Biochemist: The target is a helix-turn-helix transcriptional regulator from Cyanophyceae: MSQLLATPMAIKWRLTAVMADREVDNERLQELTGFHPGTISKLRNNPPRRIDMETLDKLCQALACTPGDLLRYVSGQDQKVSNDHPFND

The starting design is a 91-residue minibinder: MSKEFVTEEMLEEMLEEYRNNPDLKNPRFYMVPPDEETGKQAIVMFMRIGDHITILIEPVEEGDDIDEIFAEMEREWKEELKEYEKKRAAQ

Predicted structure:
Amino acid sequence: MSQLLATPMAIKWRLTAVMADREVDNERLQELTGFHPGTISKLRNNPPRRIDMETLDKLCQALACTPGDLLRYVSGQDQKVSNDHPFND
Amino acid sequence: MSKEFVTEEMLEEMLEEYRNNPDLKNPRFYMVPPDEETGKQAIVMFMRIGDHITILIEPVEEGDDIDEIFAEMEREWKEELKEYEKKRAAQ
């Protein structure tokens, strides 16, 4: 059951990366935000095209980050990495 | 003239400006520069319905009519505003 959405966008949703940086797993994020587990799983697995500011604020508060940390324009360097698995292996 | 590319720092700053100016009732639109490898762009819209702000990110694919994408995003805002006002009137 692999549900990786492969459509690249110029703006990246960085939730999982920021969670890893802050050492916050799904259960801890659940506790910090009050979100249902399904919501967290969906947010991590499906970059939103639509996000309420309240949701973004709760994630930022829980992860001690800013909206820019979660919604990033990917530079040329990151674009090469996000183009599937090119030759950066 | 103000259709500049959006960086992560600019997007955050623009969002805070929108949040801090509740008199801005209309949506704000920003274009993201094309990804250098894929050529794909996105349009980001901030919209306000009542006390709620929603961020919409619409990918722009090759061959898309950008004016039509703007129109679709504006229609979504107008429909949500209409539903919100209908619910308030029913209270």
């Amino acid at each position: 059951m692999s549900q990786l959405l492969a459509t690249p966008m110029a703006i990246k949703w960085r939730l999982t990366a920021v969670m890893a940086d802050r050492e916050v797993d799904n259960e801890r994020l659940q506790e910090l935000t009050g979100f249902h587990p399904g919501t967290i799983s969906k947010l991590r697995n499906n970059p939103p095209r639509r996000i309420d500011m309240e949701t973004l604020d709760k994630l930022c508060q829980a992860l001690a980050c800013t909206p820019g940390d979660l919604l990033r324009y990917v530079s040329g360097q990151d674009q090469k990495v996000s183009n599937d698995h090119p030759f950066n292996d | 003239m103000s259709k500049e590319f959006v960086t992560e720092e600019m997007l955050e700053e623009m969002l805070e400006e929108y949040r801090n100016n509740p008199d801005l009732k209309n949506p704000r639109f920003y274009m993201v520069p094309p990804d250098e490898e894929t050529g794909k762009q996105a349009i980001v819209m901030f919209m306000r319905i009542g006390d709620h702000i929603t961020i919409l990110i619409e990918p722009v694919e090759e061959g898309d009519d950008i004016d039509e994408i703007f129109a679709e995003m504006e229609r979504e805002w107008k429909e949500e505003l209409k539903e919100y006002e209908k619910k308030r009137a029913a209270q």

How does it sit?

Structural biologist: All structures and outcomes here are computed, with no experimental confirmation. The binder's third strand pairs with the backbone of target Arg49, Ile51 and Met53. Its first helix lies against target Met53, Pro67, Gly68 and Arg72, while its second forms salt bridges to target Arg50.

Biochemist: What if the binder has aspartate in place of Glu37, arginine in place of Thr54, valine in place of Ile55 and methionine in place of Leu56?

Structural biologist: That is predicted to impair binding severely. Thr54 and Ile55 normally hold target Arg50, Ile51 and Asp52. An arginine might repel Arg50, but the variant has no reliable pose to inspect.

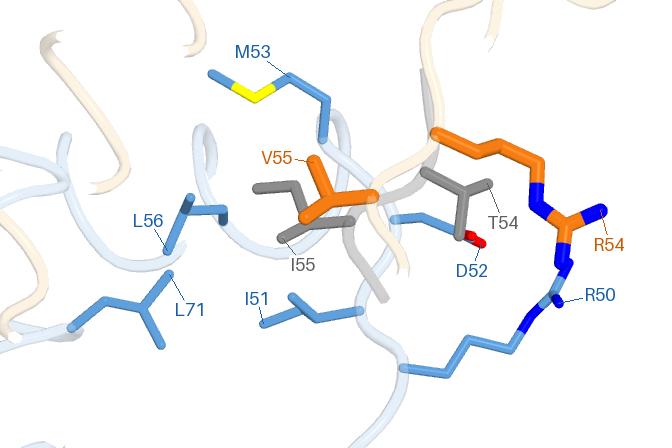
Binder Val55 and Arg54 are overlaid on the earlier pose near target Arg50, Ile51 and Asp52, with old side chains gray, new ones orange and target residues blue. Dashes in these pictures mark polar contacts in a single prediction; some don't hold up in repeat predictions, and the text doesn't count them.

Biochemist: And serine in place of Ile55, with leucine in place of Glu76?

Structural biologist: Binding is predicted to be greatly impaired, and placement is uncertain. Serine probably weakens hydrophobic packing against target Ile51, while leucine cannot keep the second helix's Glu76 salt bridge to target Arg50.

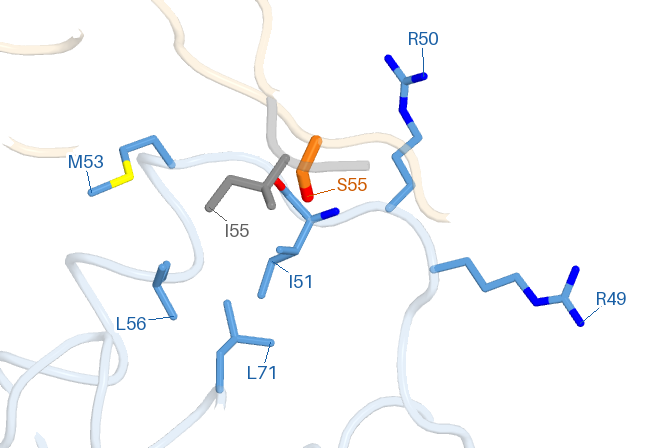
Binder Ser55 is overlaid on the earlier pose near target Ile51, Leu56 and Leu71.

Biochemist: How about arginine in place of Val32, leucine in place of Pro34 and threonine in place of Ile53?

Structural biologist: These too are predicted to impair binding sharply, leaving no dependable pose. First-strand Val32 nestles against target Ala10, Ile11 and Tyr73, and Ile53 against target Met53. Polar replacements plausibly suit neither hydrophobic patch.

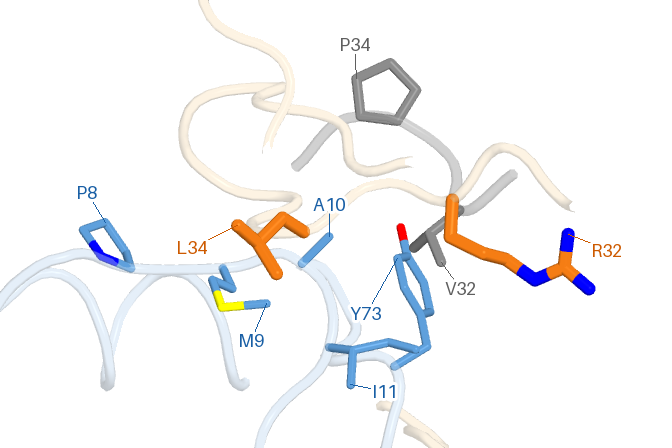
Binder Arg32 and Leu34 are overlaid on the earlier pose near target Ala10, Ile11 and Tyr73.

Biochemist: What about glutamine in place of Glu8, phenylalanine in place of Leu11 and isoleucine in place of Leu56?

Structural biologist: This variant is predicted to improve binding and becomes the running best. The binder shifts, and first-helix Gln8 trades a salt bridge with target Arg72 for hydrogen bonds to the target backbone at Gly68, Leu71 and Tyr73. Where the leucines made little contact, Phe11 covers target Gly68 and Leu71, and Ile56 meets target Arg50. Any of the three could contribute.

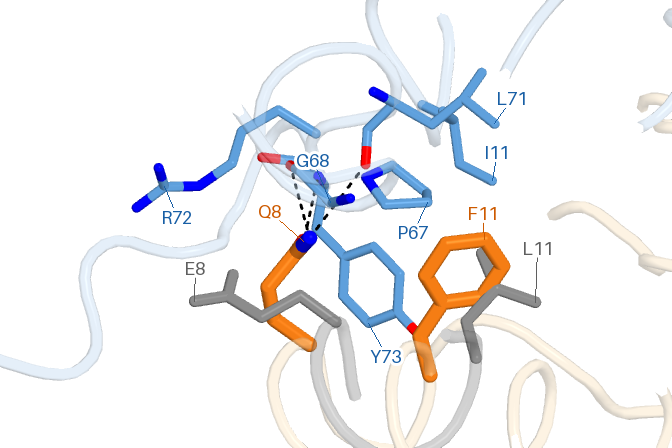
Binder Gln8 and Phe11 appear with target Gly68, Leu71, Arg72 and Tyr73.

Biochemist: And serine in place of Thr7, glutamate in place of Lys40, methionine in place of Gln41 and proline in place of Glu61?

Structural biologist: Together they are predicted to improve binding, and all carry forward. Ser7 loses a backbone hydrogen bond to target Tyr73, but loop residues Glu40 and Pro59 now meet target Met9, and Ile57 reaches target Leu71. The added packing may outweigh the loss.

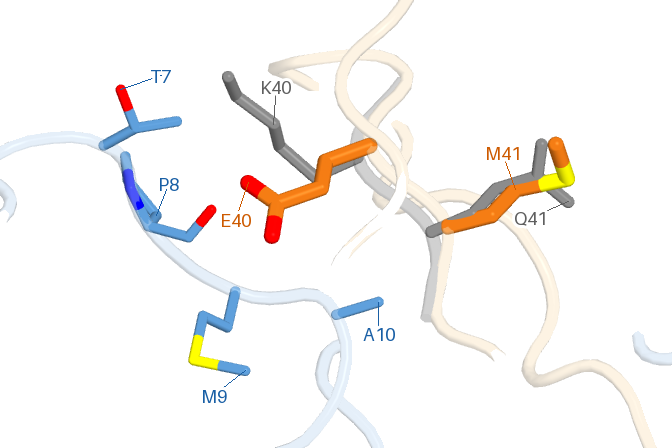
Binder Glu40 and Met41 appear near target Met9 and Ala10, with the old binder overlaid on the new pose.

Biochemist: What comes of arginine in place of Lys3, phenylalanine in place of Arg28 and glutamine in place of Glu80?

Structural biologist: Predicted binding is essentially unchanged, so the running best stays. Positions 3 and 28 make no lasting contact. Gln80 gives up a salt bridge to target Arg50, suggesting that bridge is dispensable here.

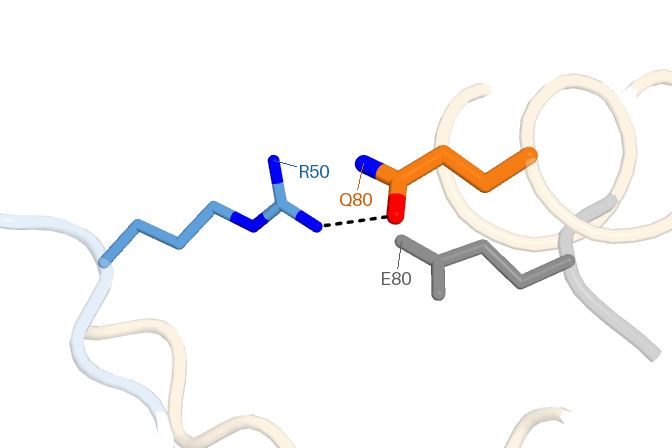
Binder Gln80 appears with target Arg50.

Biochemist: And glutamate in place of Gln8, with alanine in place of Leu15?

Structural biologist: The pair is predicted to impair binding greatly. The binder moves, and Glu8 regains target Arg72's salt bridge but loses the bonds to the backbone. Alanine seems too short to replace Leu15 against target Met53 and Pro67.

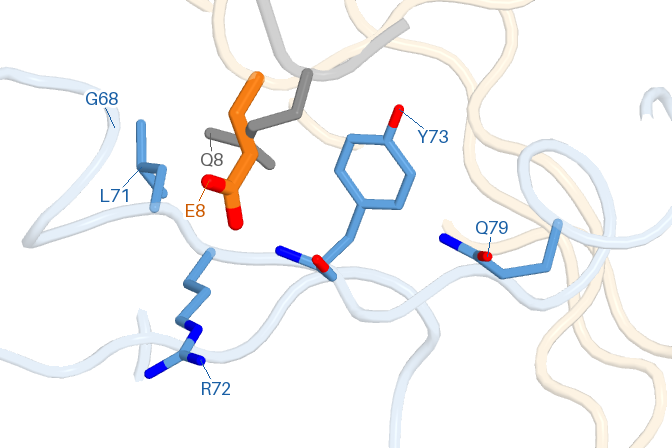
Binder Glu8 appears with target Gly68, Arg72 and Tyr73.

Biochemist: How about asparagine in place of Phe5 and leucine in place of Val6?

Structural biologist: These mutations are predicted to impair binding. In this loop, Asn5 gains little and Leu6 loses a backbone hydrogen bond to target Tyr73. Nearby Gln8 loses its bond to that tyrosine too, possibly loosening the segment.

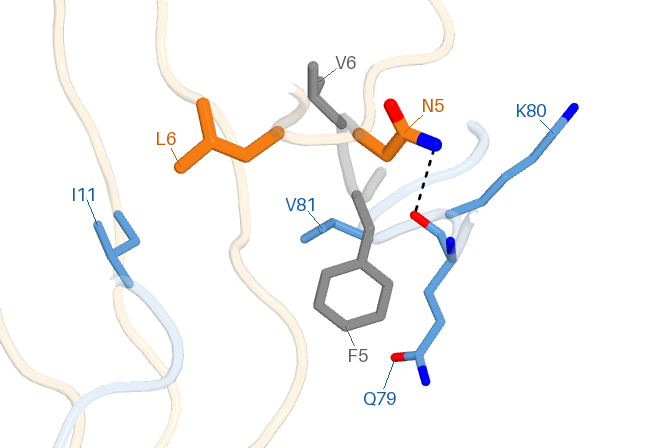
Binder Leu6 and Asn5 appear with target Ile11, Gln79 and Val81, with the old binder overlaid on the new pose.

Biochemist: What about glutamate in place of Gln8 with isoleucine in place of Pro59?

Structural biologist: Binding is again predicted to be impaired. In an altered pose, Glu8 lacks glutamine's hydrogen bonds and approaches target Asp69, which may repel it. Ile59 also loses proline's packing against target Met9 and Arg49.

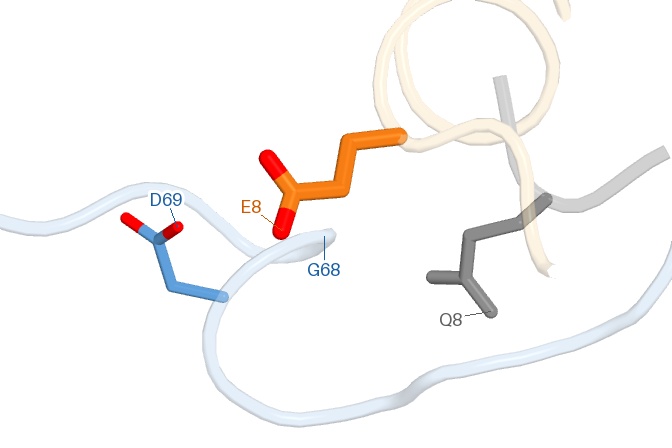
Binder Glu8 appears near target Gly68 and Asp69, with the old binder overlaid on the new pose.

Biochemist: And methionine in place of Glu4, isoleucine in place of Met14, aspartate in place of Glu17 and tryptophan in place of Met41?

Structural biologist: They are predicted to impair binding heavily. Their own contacts, minimal before and after, don't explain it. The effect may be indirect: the binder shifts, losing contacts with target Tyr73, Met9 and Arg50.

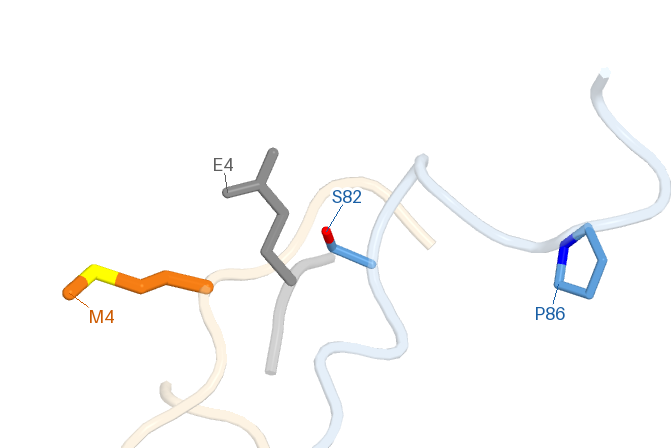
Binder Met4 appears with target Ser82 and Pro86.

Biochemist: What follows from threonine in place of Ser7, glutamate in place of Gln8, lysine in place of Glu40 and arginine in place of Thr54?

Structural biologist: This set is predicted to impair binding severely, with no trustworthy pose. Three mutations restore starting residues. Arg54 again replaces a threonine that hydrogen-bonds to target Asp52 beside Arg50, making it a suspect, though not an isolated one.

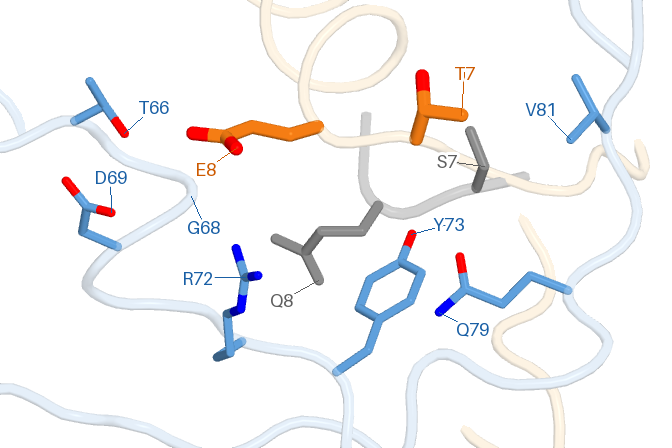
Binder Glu8 and Thr7 are overlaid on the earlier pose near target Asp69, Arg72 and Tyr73.

Biochemist: And glutamine in place of Glu12, tryptophan in place of Arg19, methionine in place of Glu40 and tyrosine in place of Phe70?

Structural biologist: Predicted binding is greatly impaired. First-helix Trp19 packs more widely but forfeits the salt bridge to target Asp57, and Gln12 loses a hydrogen bond to target Gly68's backbone. Met40 keeps target Met9, and Tyr70 makes no lasting contact. Binder Phe11 and Leu15 lose some contacts, perhaps because the bulky tryptophan unseats their helix.

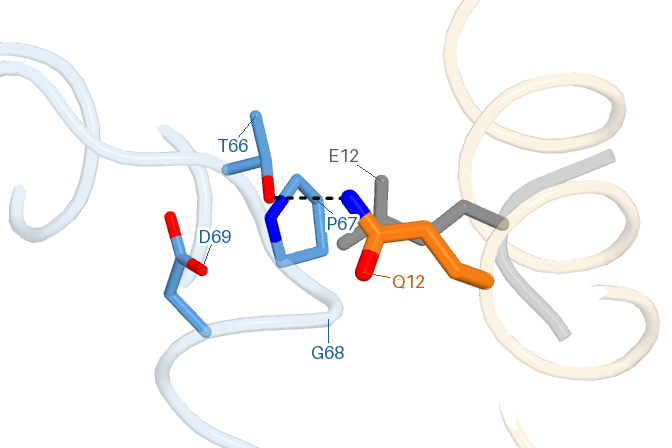
Binder Gln12 appears with target Thr66 and Gly68.

Biochemist: How about aspartate in place of Lys3, histidine in place of Phe11 and glycine in place of Glu36?

Structural biologist: That is predicted to impair binding sharply. His11 touches target Tyr73 instead of Pro67, Gly68 and Leu71, a patch that probably prefers a hydrophobic ring. Asp3 and Gly36 make no lasting contact but could alter their loops.

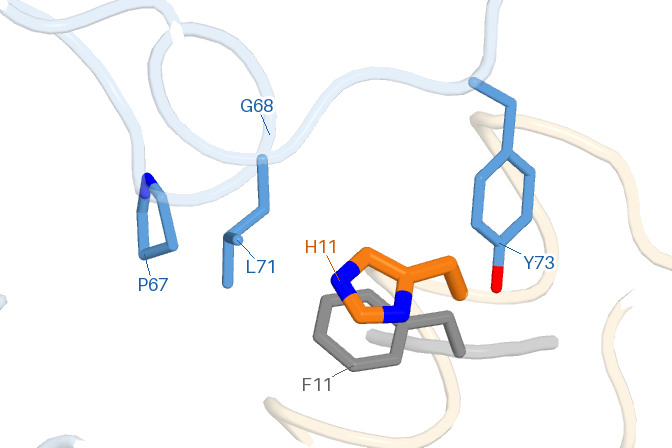
Binder His11 appears with target Pro67, Gly68, Leu71 and Tyr73.

Biochemist: What about tyrosine in place of Phe5, methionine in place of Arg28 and phenylalanine in place of Val32?

Structural biologist: The combination is predicted to impair binding. Only Phe32 touches the target steadily, exchanging its Ala10 for Ile11 while keeping Tyr73. The larger ring may cause the accompanying shift, in which binder Val6, Gln8 and Phe11 lose contacts.

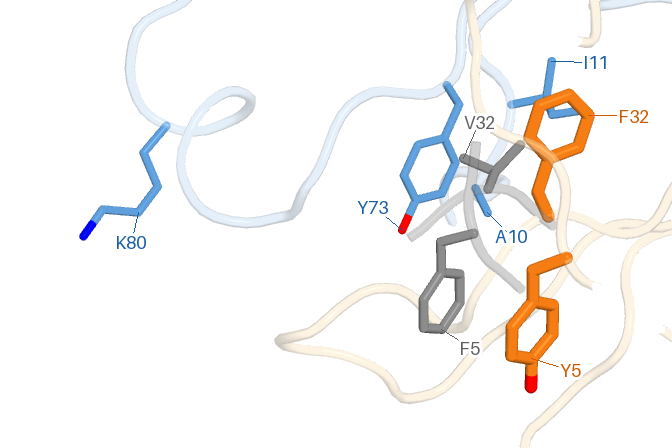
Binder Phe32 and Tyr5 appear with target Ala10, Ile11, Tyr73 and Lys80.

Biochemist: And threonine in place of Arg28, with lysine in place of Glu40?

Structural biologist: Together they are predicted to impair binding. Lys40 rests against target Pro8 rather than Met9, and Phe11 loses target Gly68. Position 28 has no lasting contact, so lysine seems the likelier cause.

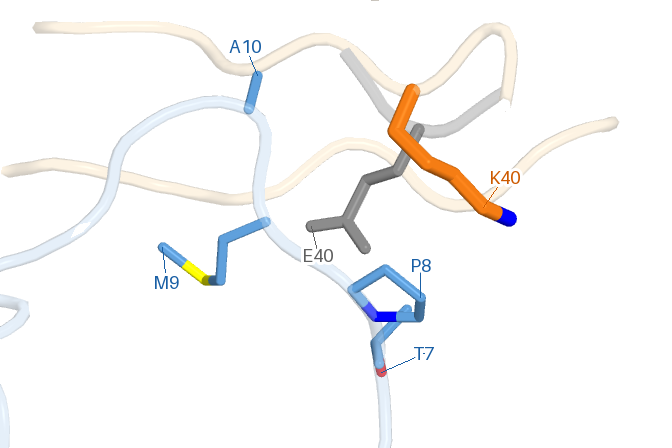
Binder Lys40 appears with target Pro8 and Met9.

Biochemist: What of alanine in place of each of Met31, Pro33 and Phe70, with isoleucine in place of Glu80?

Structural biologist: Binding is predicted to be severely impaired, and no reliable pose emerges. In the running best, Pro33 leans on target Tyr73 and Glu80 pairs with target Arg50. Trimming Met31 and Phe70 might also destabilize the binder's fold.

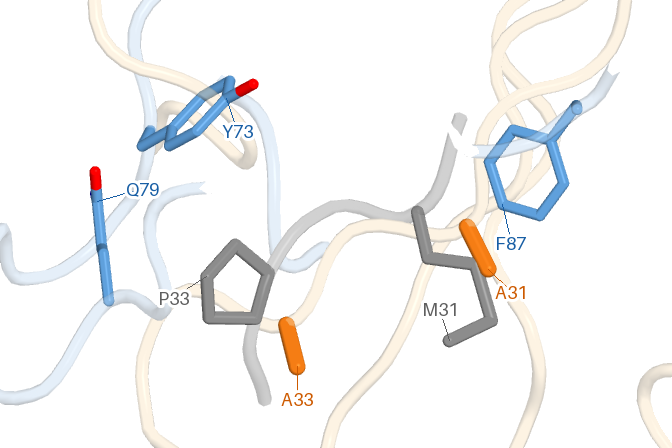
Binder Ala33 and Ala31 are overlaid on the earlier pose with target Tyr73, Gln79 and Phe87.

Biochemist: And threonine in place of Val6, with aspartate in place of Glu12?

Structural biologist: This pair is predicted to improve binding and joins the running best. Thr6 hydrogen-bonds to target Tyr73, where valine uses its backbone. The shorter Asp12 packs less but keeps the bonds to target Thr66 and Gly68. Better polar geometry at either position could be responsible.

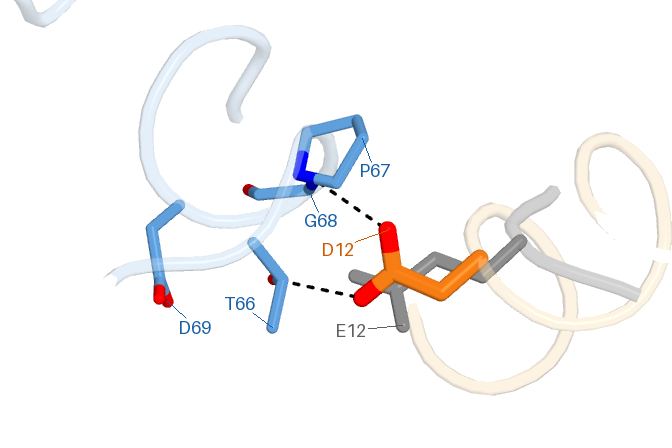
Binder Asp12 appears with target Thr66 and Gly68.

Biochemist: How about threonine in place of Phe5, arginine in place of Gln8, tryptophan in place of Phe29 and leucine in place of Ile53?

Structural biologist: They are predicted to impair binding greatly. The binder repositions, and Arg8 swaps the bonds to the target backbone for a salt bridge with target Asp69, apparently a poor trade. Thr5 loses packing against target Val81, while Trp29 and Leu53 keep their predecessors' contacts.

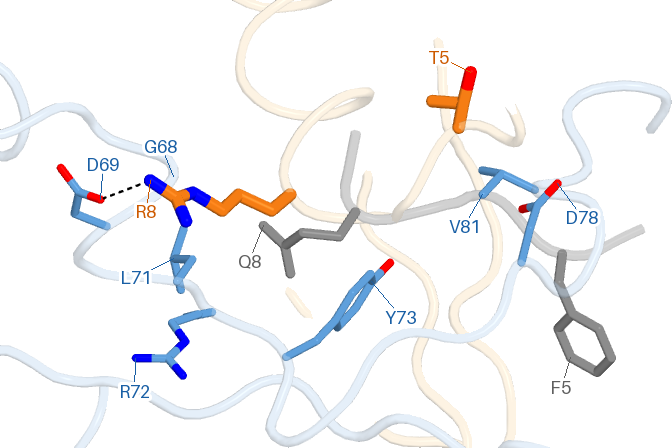
Binder Arg8 and Thr5 appear with target Asp69, Tyr73 and Val81.

Biochemist: Which design is best overall?

Structural biologist: It carries Thr6, Ser7, Gln8, Phe11, Asp12, Glu40, Met41, Ile56 and Pro61, together predicted to improve binding greatly over the start: MSKEFTSQEMFDEMLEEYRNNPDLKNPRFYMVPPDEETGEMAIVMFMRIGDHITIIIEPVPEGDDIDEIFAEMEREWKEELKEYEKKRAAQ

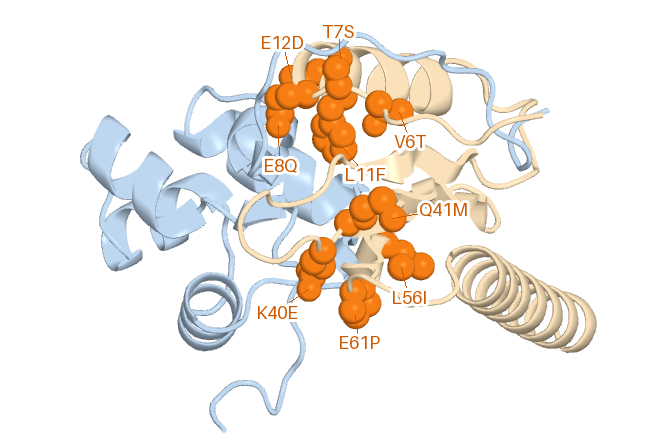
The whole final complex shows the target in pale blue and the binder in pale orange, with side chains that differ from the start as orange spheres.

Biochemist: What does this target want from a binder?

Structural biologist: Since mutations come in groups, individual preferences are inferences. The predictions favor a strand paired with target Arg49 to Met53, with isoleucines at binder positions 53, 55, 56 and 57 and threonine at 54. On the first helix, they favor Gln8's neutral amide against the target backbone, hydrophobic Phe11 and Leu15 around target Pro67, a short acid at 12 for target Thr66 and Gly68, and Arg19 opposite target Asp57. Compact Thr6, Val32 and Pro33 suit target Tyr73, Glu40 meets target Met9, and Glu76 pairs with target Arg50.

They disfavor variants with a charge at binder position 8, arginine at 54, lysine at 40, bulk at 32, or small or polar replacements at 11, 15, 53 and 55.